The binder, a nanobody, covers a surface made of helices and their adjoining loops on a putative helix-turn-helix protein from Microcoleaceae. The target sequence shown may be one domain of that protein.

Target: MIEEENNQEVRRTTLSRQLREKAGLTREQLAAIIGDIAVSTLARWENNGVEPSMTRQQWHNFCRAVGVNFEDLPMVLSEKVLVA

Starting nanobody: QVQLVESGGGLVQAGGSLRLSCAASGFIFDNSWFHWYRQAPGKEREWVAAIRKRGGFTHYADSVKGRFTISRDNAKNTVYLQMNSLKPEDTAVYYCNVNRKKEDDRGKSYWGQGTQVTVSS

In silico complex, binder last:
């Protein structure tokens, strides 16, 4: 059970983490670009199944950071999906 | 592989200006971000500014907003940091950084060797 969950976390990660990693950004760098947000908040989004919640300006900065138009974002970013 | 070379550092009086360059060689993806960091003696490395290759979007640390301007010339694969109204607390070695995407190179991080900026009072 625990080992199977750990394997799934290694092979399945949140969409928010995958977007960040595809952009070549560390959590620290993404937090700096989003602005007014703690690195630990990003960690909770990625590891603890917390759906991102941000201001309009922070969403704008996030989308520019990860290179995705807002209208093209997945509806749920905390979902863990298979890493290709 | 990617190589980064910083230049343009030097000694300058408080209130003065310097322009740093970071010349990149090798392939850089359009959605990559270039970052400037700095490290003063005895302190941890501090993020300063970033620019995205495609779109040229910029972001700055609060300590440098309004004084520093990051820009890029994609044809020359070069990023610049224009530093105005310099203060003694800006004294540091300045580093350029770019990261590769995880799927291309397992998230490899590339850094230059740094360029010294010294601001005298």
């Amino acid at each position: 059970m625990i080992e199977e969950e750990n394997n799934q976390e290694v092979r399945r990660t949140t969409l928010s983490r995958q977007l960040r990693e595809k952009a070549g950004l560390t959590r620290e760098q993404l937090a700096a670009i989003i602005g007014d947000i703690a690195v630990s908040t990003l960690a909770r989004w990625e590891n603890n199944g917390v759906e991102p919640s941000m201001t309009r300006q922070q969403w704008h900065n996030f989308c520019r950071a990860v290179g995705v138009n807002f209208e093209d974002l997945p509806m749920v970013l905390s979902e863990k999906v298979l890493v290709a | 592989q990617v190589q980064l070379v910083e230049s343009g550092g030097g000694l300058v009086q408080a209130g003065g200006s310097l322009r740093l360059s970071c010349a990149a060689s090798g392939f850089i993806f359009d959605n990559s971000w270039f970052h400037w960091y700095r490290q003063a003696p005895g302190k941890e490395r501090e993020w300063v500014a970033a620019i995205r290759k495609r779109g040229g979007f910029t972001h700055y640390a609060d300590s440098v907003k309004g004084r520093f301007t990051i820009s890029r010339d994609n044809a020359k694969n070069t990023v610049y940091l224009q530093m105005n109204s310099l203060k003694p607390e800006d004294t540091a070695v300045y580093y350029c950084n770019v990261n590769r995407k995880k799927e291309d190179d397992r998230g490899k991080s590339y850094w230059g060797q740094g360029t010294q900026v010294t601001v005298s009072s």

Numbering runs sequentially along each chain, with no antibody scheme. The covered surface takes in the target's Glu21 to Thr26, then Gln29, Ala32 and Ile33, and a later stretch from Asn61 to Gly67. Every structure here is predicted, and every outcome is computed from those structures rather than measured. Each trial makes one mutation in the reference, the best nanobody so far.

The first trial puts arginine in place of Phe57, a CDR2 residue whose ring lies against the target's Arg64. With arginine in place, predicted binding is weaker than for the reference. The variant has no reliable docked position, so its contacts are unknown. A positive charge facing Arg64 is plausibly a poor substitute for the ring.

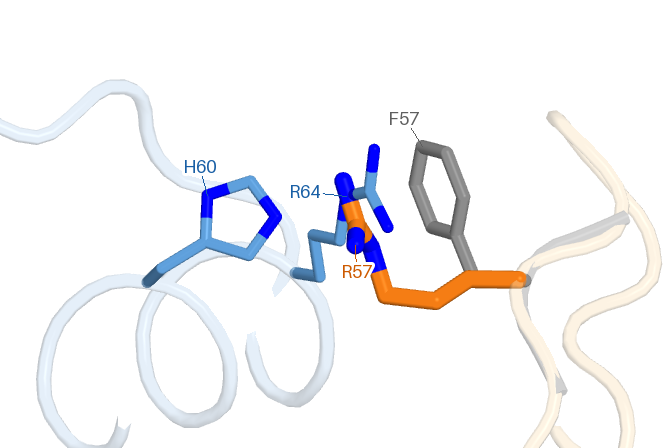
Arginine in place of Phe57, laid onto the reference pose near the target's His60 and Arg64, with the old side chain gray, the new one orange and target residues blue. Dashes in these pictures mark polar contacts in a single prediction; the text counts only contacts that most of the models share.

Next comes arginine in place of Ser32, in CDR1, where the serine makes no steady contact with the target. In silico, the variant's affinity improves over the reference. Arg32 hydrogen-bonds to the backbone of the target's Lys22 and rests against Ala23 and Gly24. The pose also shifts, so the gain may come from these contacts, the new seating or both. This variant becomes the reference.

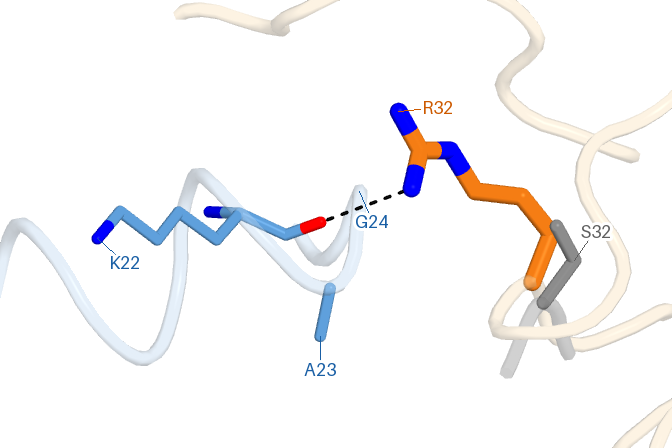
Arginine in place of Ser32, with the target's Lys22, Ala23 and Gly24.

The following trial puts alanine in place of Arg32, the residue now touching the target's Lys22, Ala23 and Gly24. The computed binding call is a gain. Ala32 only grazes Ala23, and the binder's Asn31 loses a hydrogen bond to the Lys22 backbone. However, the binder's Phe29 now meets Ala23, and its Lys102 forms a backbone-to-backbone hydrogen bond with the target's Glu21. Since both replacements outdo serine, position 32 may matter mainly through how the neighboring loops settle. The alanine is carried forward in the new reference.

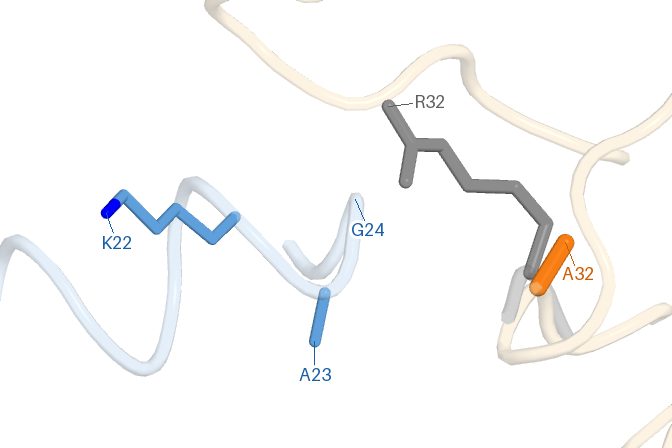
Alanine in place of Arg32, with the target's Lys22, Ala23 and Gly24.

Back in CDR2, leucine goes in place of Phe57, the ring against the target's Arg64. Predicted binding after this mutation is weaker. Leu57 still touches Arg64, so contact alone seems insufficient. An aromatic face can interact favorably with arginine's flat, charged end in a way that an aliphatic side chain cannot. The reference keeps Phe57.

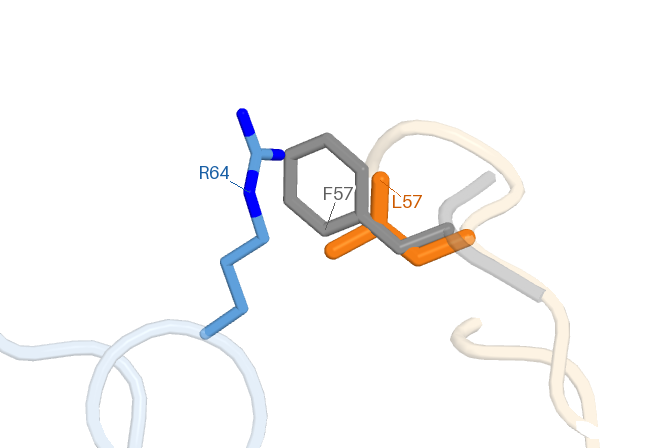
Leucine in place of Phe57, beside the target's Arg64.

In CDR3, arginine goes in place of Lys102, which lies against the target's Glu21 and shares a backbone hydrogen bond with it. With this mutation in place, modelled binding is about the same as for the reference. Arg102 keeps both contacts and adds a salt bridge to Glu21, but it also approaches the target's positively charged Arg17. Attraction and repulsion may cancel. Lys102 stays.

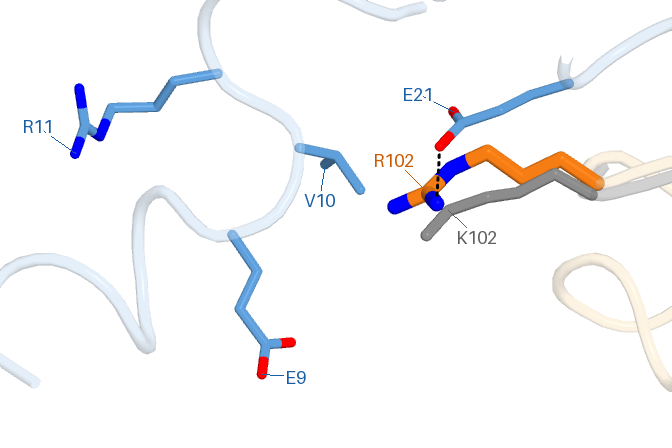
Arginine in place of Lys102, with the target's Glu9, Val10, Arg11 and Glu21.

Another CDR3 trial puts aspartate in place of Asn99, which sits against the target's Gly24 and hydrogen-bonds to both the Gly24 backbone and Gln29. In silico, affinity declines sharply relative to the reference. No dependable pose emerges. Aspartate is nearly the same shape as asparagine, but it is charged and cannot donate a side-chain hydrogen bond, which a backbone carbonyl would need. That probably disrupts this polar contact, and Asn99 is retained.

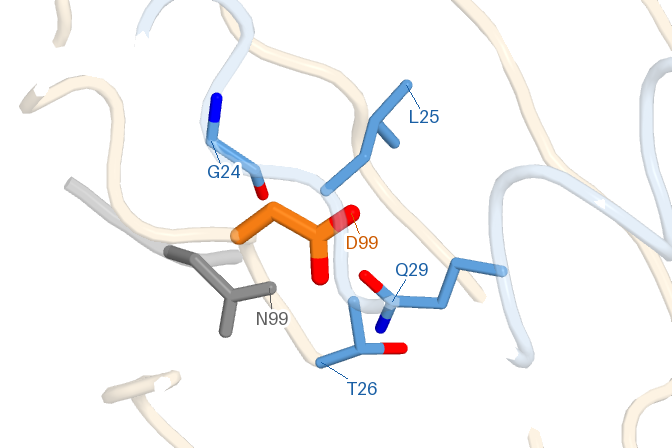
Aspartate in place of Asn99, laid onto the reference pose near the target's Gly24, Leu25, Thr26 and Gln29.

Aspartate is next tried in place of Phe57, which rests on the target's Arg64. The predicted binding call is a loss. Asp57 forms a salt bridge with Arg64, while the binder's Arg52 now lies close to that same positive residue. The salt bridge apparently does not make up for the missing ring and the nearby like charges. The mutation is dropped.

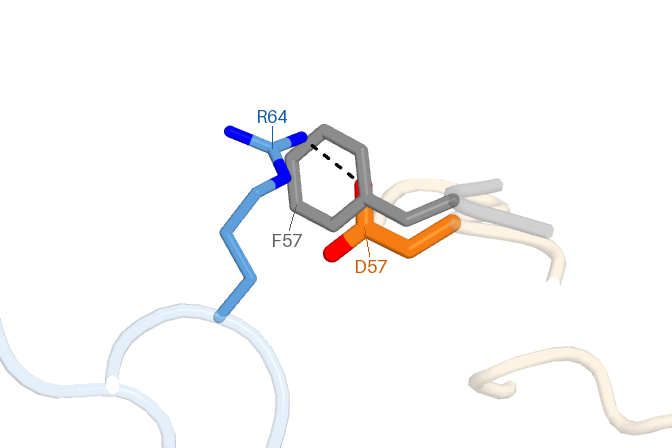
Aspartate in place of Phe57, beside the target's Arg64.

Isoleucine then goes in place of Phe57, again opposite the target's Arg64. Computed binding after this mutation is much weaker, and the reference stands. Ile57 still contacts Arg64, as leucine does, so the contacts do not explain the larger loss. Besides lacking a ring, isoleucine branches close to the backbone, which might fit this position poorly.

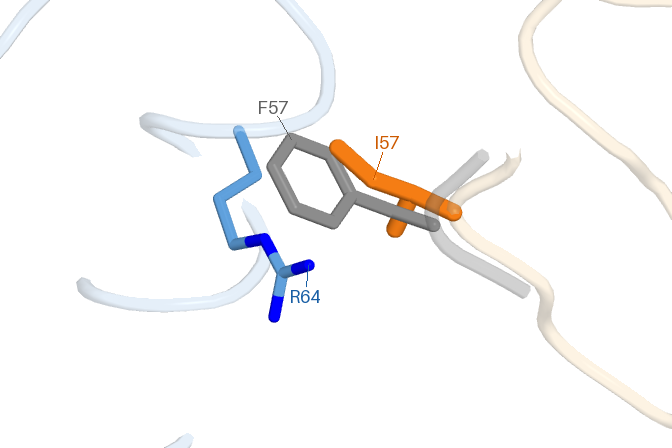
Isoleucine in place of Phe57, beside the target's Arg64.

The next mutation is tyrosine in place of Phe57, the partner of the target's Arg64. With tyrosine in place, predicted binding is about the same as for the reference. Tyr57 lies against Arg64, and its hydroxyl brings no evident benefit. Arginine, leucine, aspartate and isoleucine all fare worse here, so the aromatic ring is probably what counts. Phe57 remains.

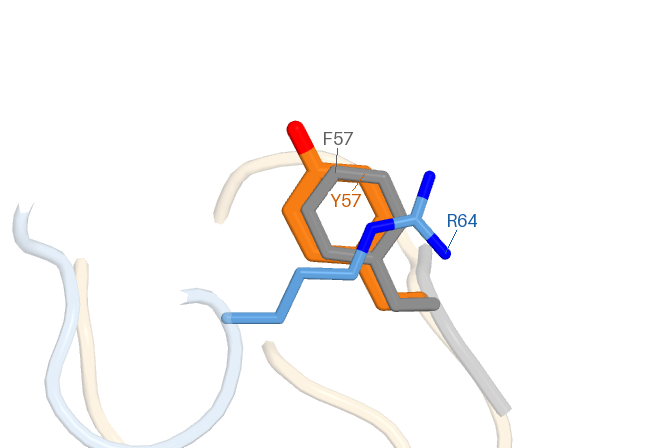
Tyrosine in place of Phe57, beside the target's Arg64.

In CDR1, glycine goes in place of Phe29, which leans on the target's Ala23. In silico, affinity falls far below that of the reference. Gly29 has no steady target contact, and the backbone bond between the binder's Lys102 and the target's Glu21 disappears too. Removing the ring takes away a nonpolar contact and probably loosens the loop, with effects that reach CDR3. Phe29 is kept.

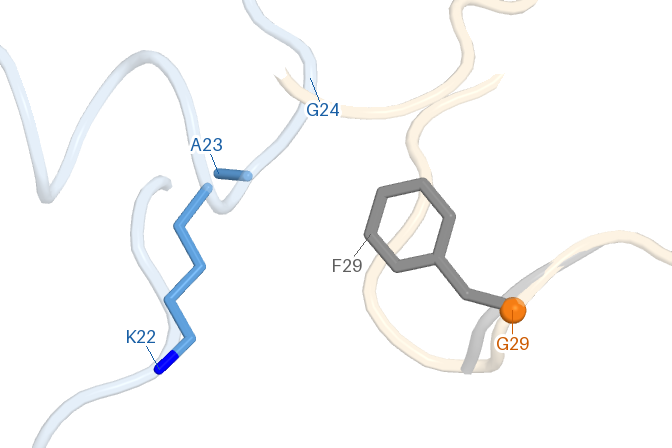
Glycine in place of Phe29, with the target's Lys22, Ala23 and Gly24.

Glutamine is tried in place of Arg52, a CDR2 residue that hydrogen-bonds to the backbone of the target's Arg64. The modelled binding call is a loss. Gln52 only brushes Arg64, and the hydrogen bond is gone. Glutamine can donate such bonds, but it is probably too short to deliver one here. The reference keeps its arginine.

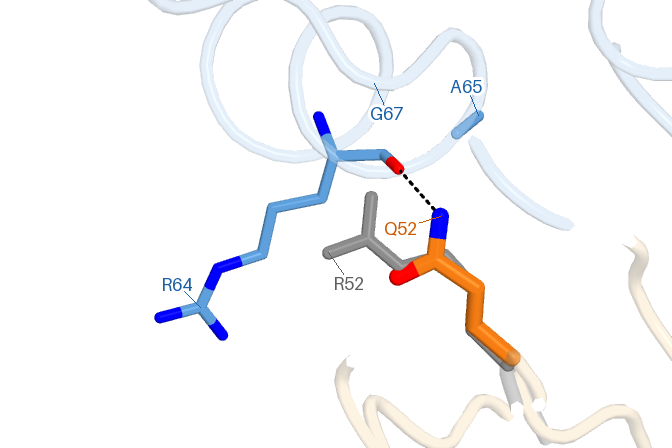
Glutamine in place of Arg52, with the target's Arg64, Ala65 and Gly67.

Tyrosine then goes in place of Trp33, in CDR1. The tryptophan nestles against the target's Leu25, Ile33 and Ala65 and hydrogen-bonds to the Ala65 backbone. Predicted binding after this mutation is much weaker. Tyr33 still touches Leu25 and Ala65 and bonds to the backbones of Arg64 and Ala65, but it no longer reaches the target's Ile33.

Elsewhere, the binder's His59 loses its bond to the Ile33 backbone, Asn99 its close fit against Gly24, and Lys102 its backbone bond to Glu21. The larger tryptophan ring probably fills this nonpolar patch and seats all three loops, a role that an extra hydrogen bond does not replace. Trp33 stays.

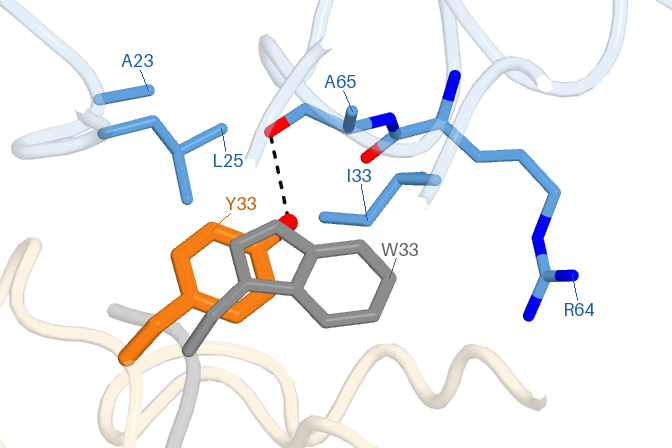
Tyrosine in place of Trp33, with the target's Ala23, Leu25, Ile33, Arg64 and Ala65.

Also in CDR1, leucine goes in place of Asn31, which makes only glancing contact with the target's Ala23. With leucine in place, computed binding is weaker than for the reference. Leu31 gains a contact with the target's Gly67, so the contacts do not account for the loss. Asparagine may better suit the loop's shape or its exposure to water, and it is retained.

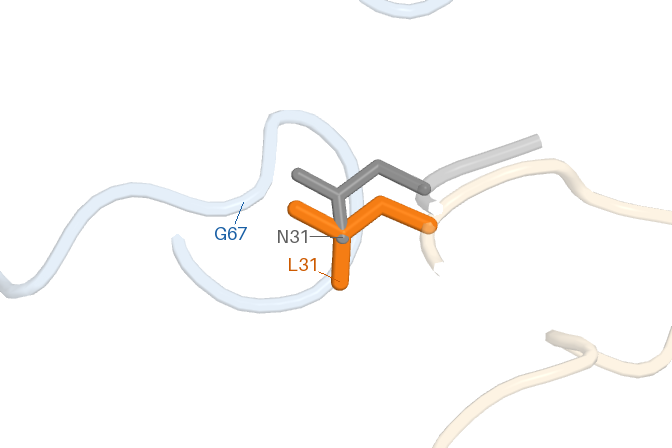
Leucine in place of Asn31, beside the target's Gly67.

In CDR3, lysine goes in place of Arg100, which just skims the target's Gly24. In silico, the variant's affinity is on par with the reference. Lys100 makes the same marginal contact, suggesting that either long, positive side chain serves here. The reference is unchanged.

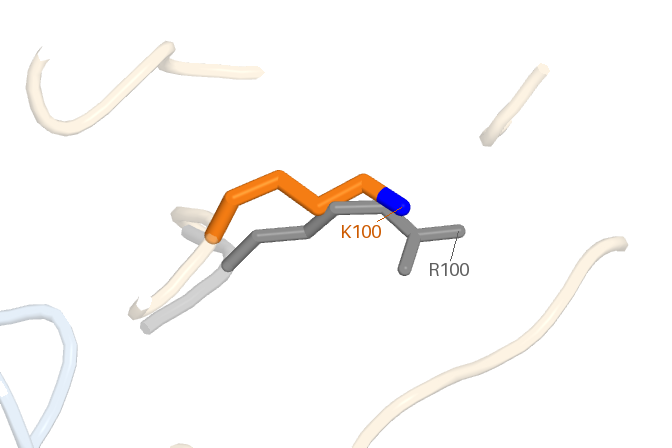
Lysine in place of Arg100, with no target residue close enough to be drawn.

Leucine is then tried in place of Arg100, with its faint contact to the target's Gly24. The predicted binding call is a loss. Leu100 has no steady contact, and the binder's Lys102 loses both its backbone bond and its close fit with the target's Glu21. Since lysine is tolerated, a long, charged residue here may help indirectly by keeping CDR3 in shape. Arg100 stays.

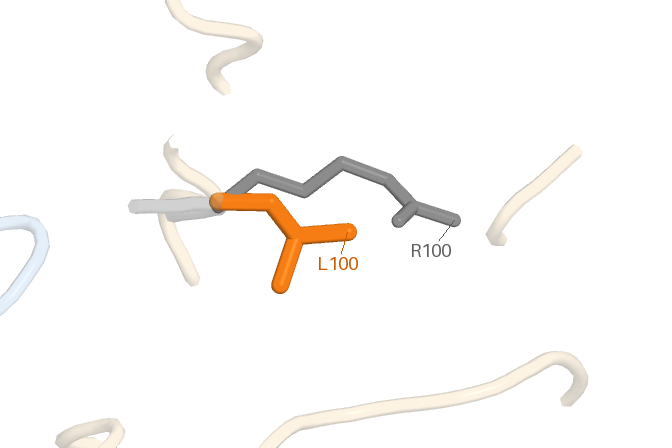
Leucine in place of Arg100, with no target residue close enough to be drawn.

Serine goes in place of Arg52, the hydrogen-bond donor to the backbone of the target's Arg64. Modelled binding after this mutation is much weaker, and the variant finds no trustworthy pose. Serine is shorter still than glutamine and fares worse, which fits the idea that this position needs reach. The mutation is not kept.

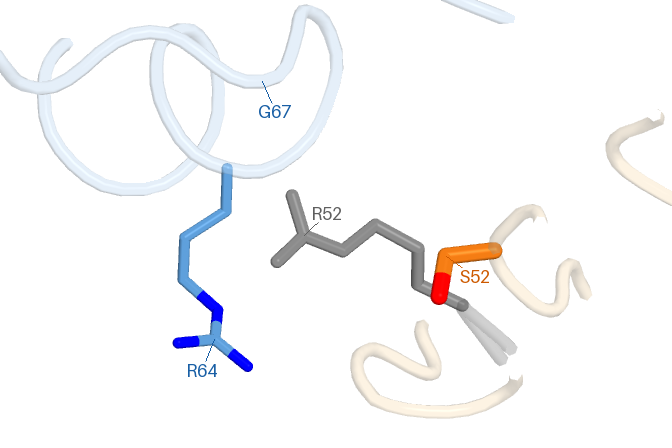
Serine in place of Arg52, with the target's Arg64 and Gly67.

Lysine is tried in place of Asn99, which bridges the target's Gly24 backbone and Gln29. With lysine in place, predicted binding is far weaker than for the reference. The variant's position on the target is uncertain. Lysine can donate hydrogen bonds, but it is long and charged. Taken with the aspartate result, this suggests that the site needs a compact, neutral amide. Asn99 remains.

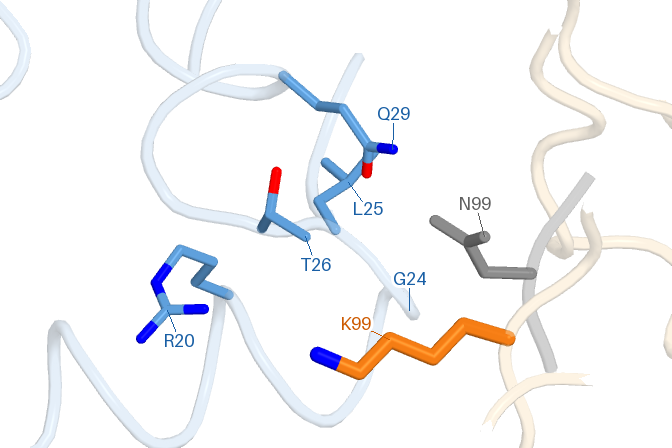
Lysine in place of Asn99, laid onto the reference pose near the target's Arg20, Gly24, Leu25, Thr26 and Gln29.

The best design overall comes from the third trial and differs from the start only by alanine in place of Ser32. Its predicted binding is far stronger than the starting nanobody's, and its interface is modelled with confidence.

Final nanobody: QVQLVESGGGLVQAGGSLRLSCAASGFIFDNAWFHWYRQAPGKEREWVAAIRKRGGFTHYADSVKGRFTISRDNAKNTVYLQMNSLKPEDTAVYYCNVNRKKEDDRGKSYWGQGTQVTVSS

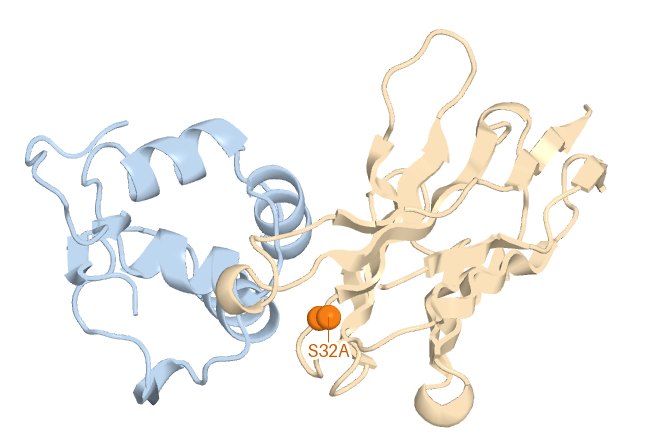
The whole final complex, with the target pale blue, the binder pale orange and the one changed side chain, Ala32, as orange spheres.

For this target, the predictions favor large rings on the nonpolar surfaces: the binder's Trp33 against Leu25, Ile33 and Ala65, and its Phe29 against Ala23. The target's Arg64 is best met by phenylalanine or tyrosine at binder position 57, with the long Arg52 reaching its backbone. The binder's Asn99 should stay a neutral amide between the target's Gly24 and Gln29. Alanine does best of the residues tried at position 32, asparagine beats leucine at 31, and lysine or arginine serves at 100 and 102.

The modelled interface also uses the binder's His35, Tyr37 and Asn97 at Gln29, Trp47 at the target's Ala32, His59 at Ile33 and Asn61, and Lys101 at Lys22, though no trial tests these. The predictions argue against shrinking binder residues 29, 33 or 52, placing either charge at 99, losing the ring at 57, or putting leucine at 31 or 100. They also caution against trusting an added salt bridge or hydrogen bond when it costs a ring's close fit.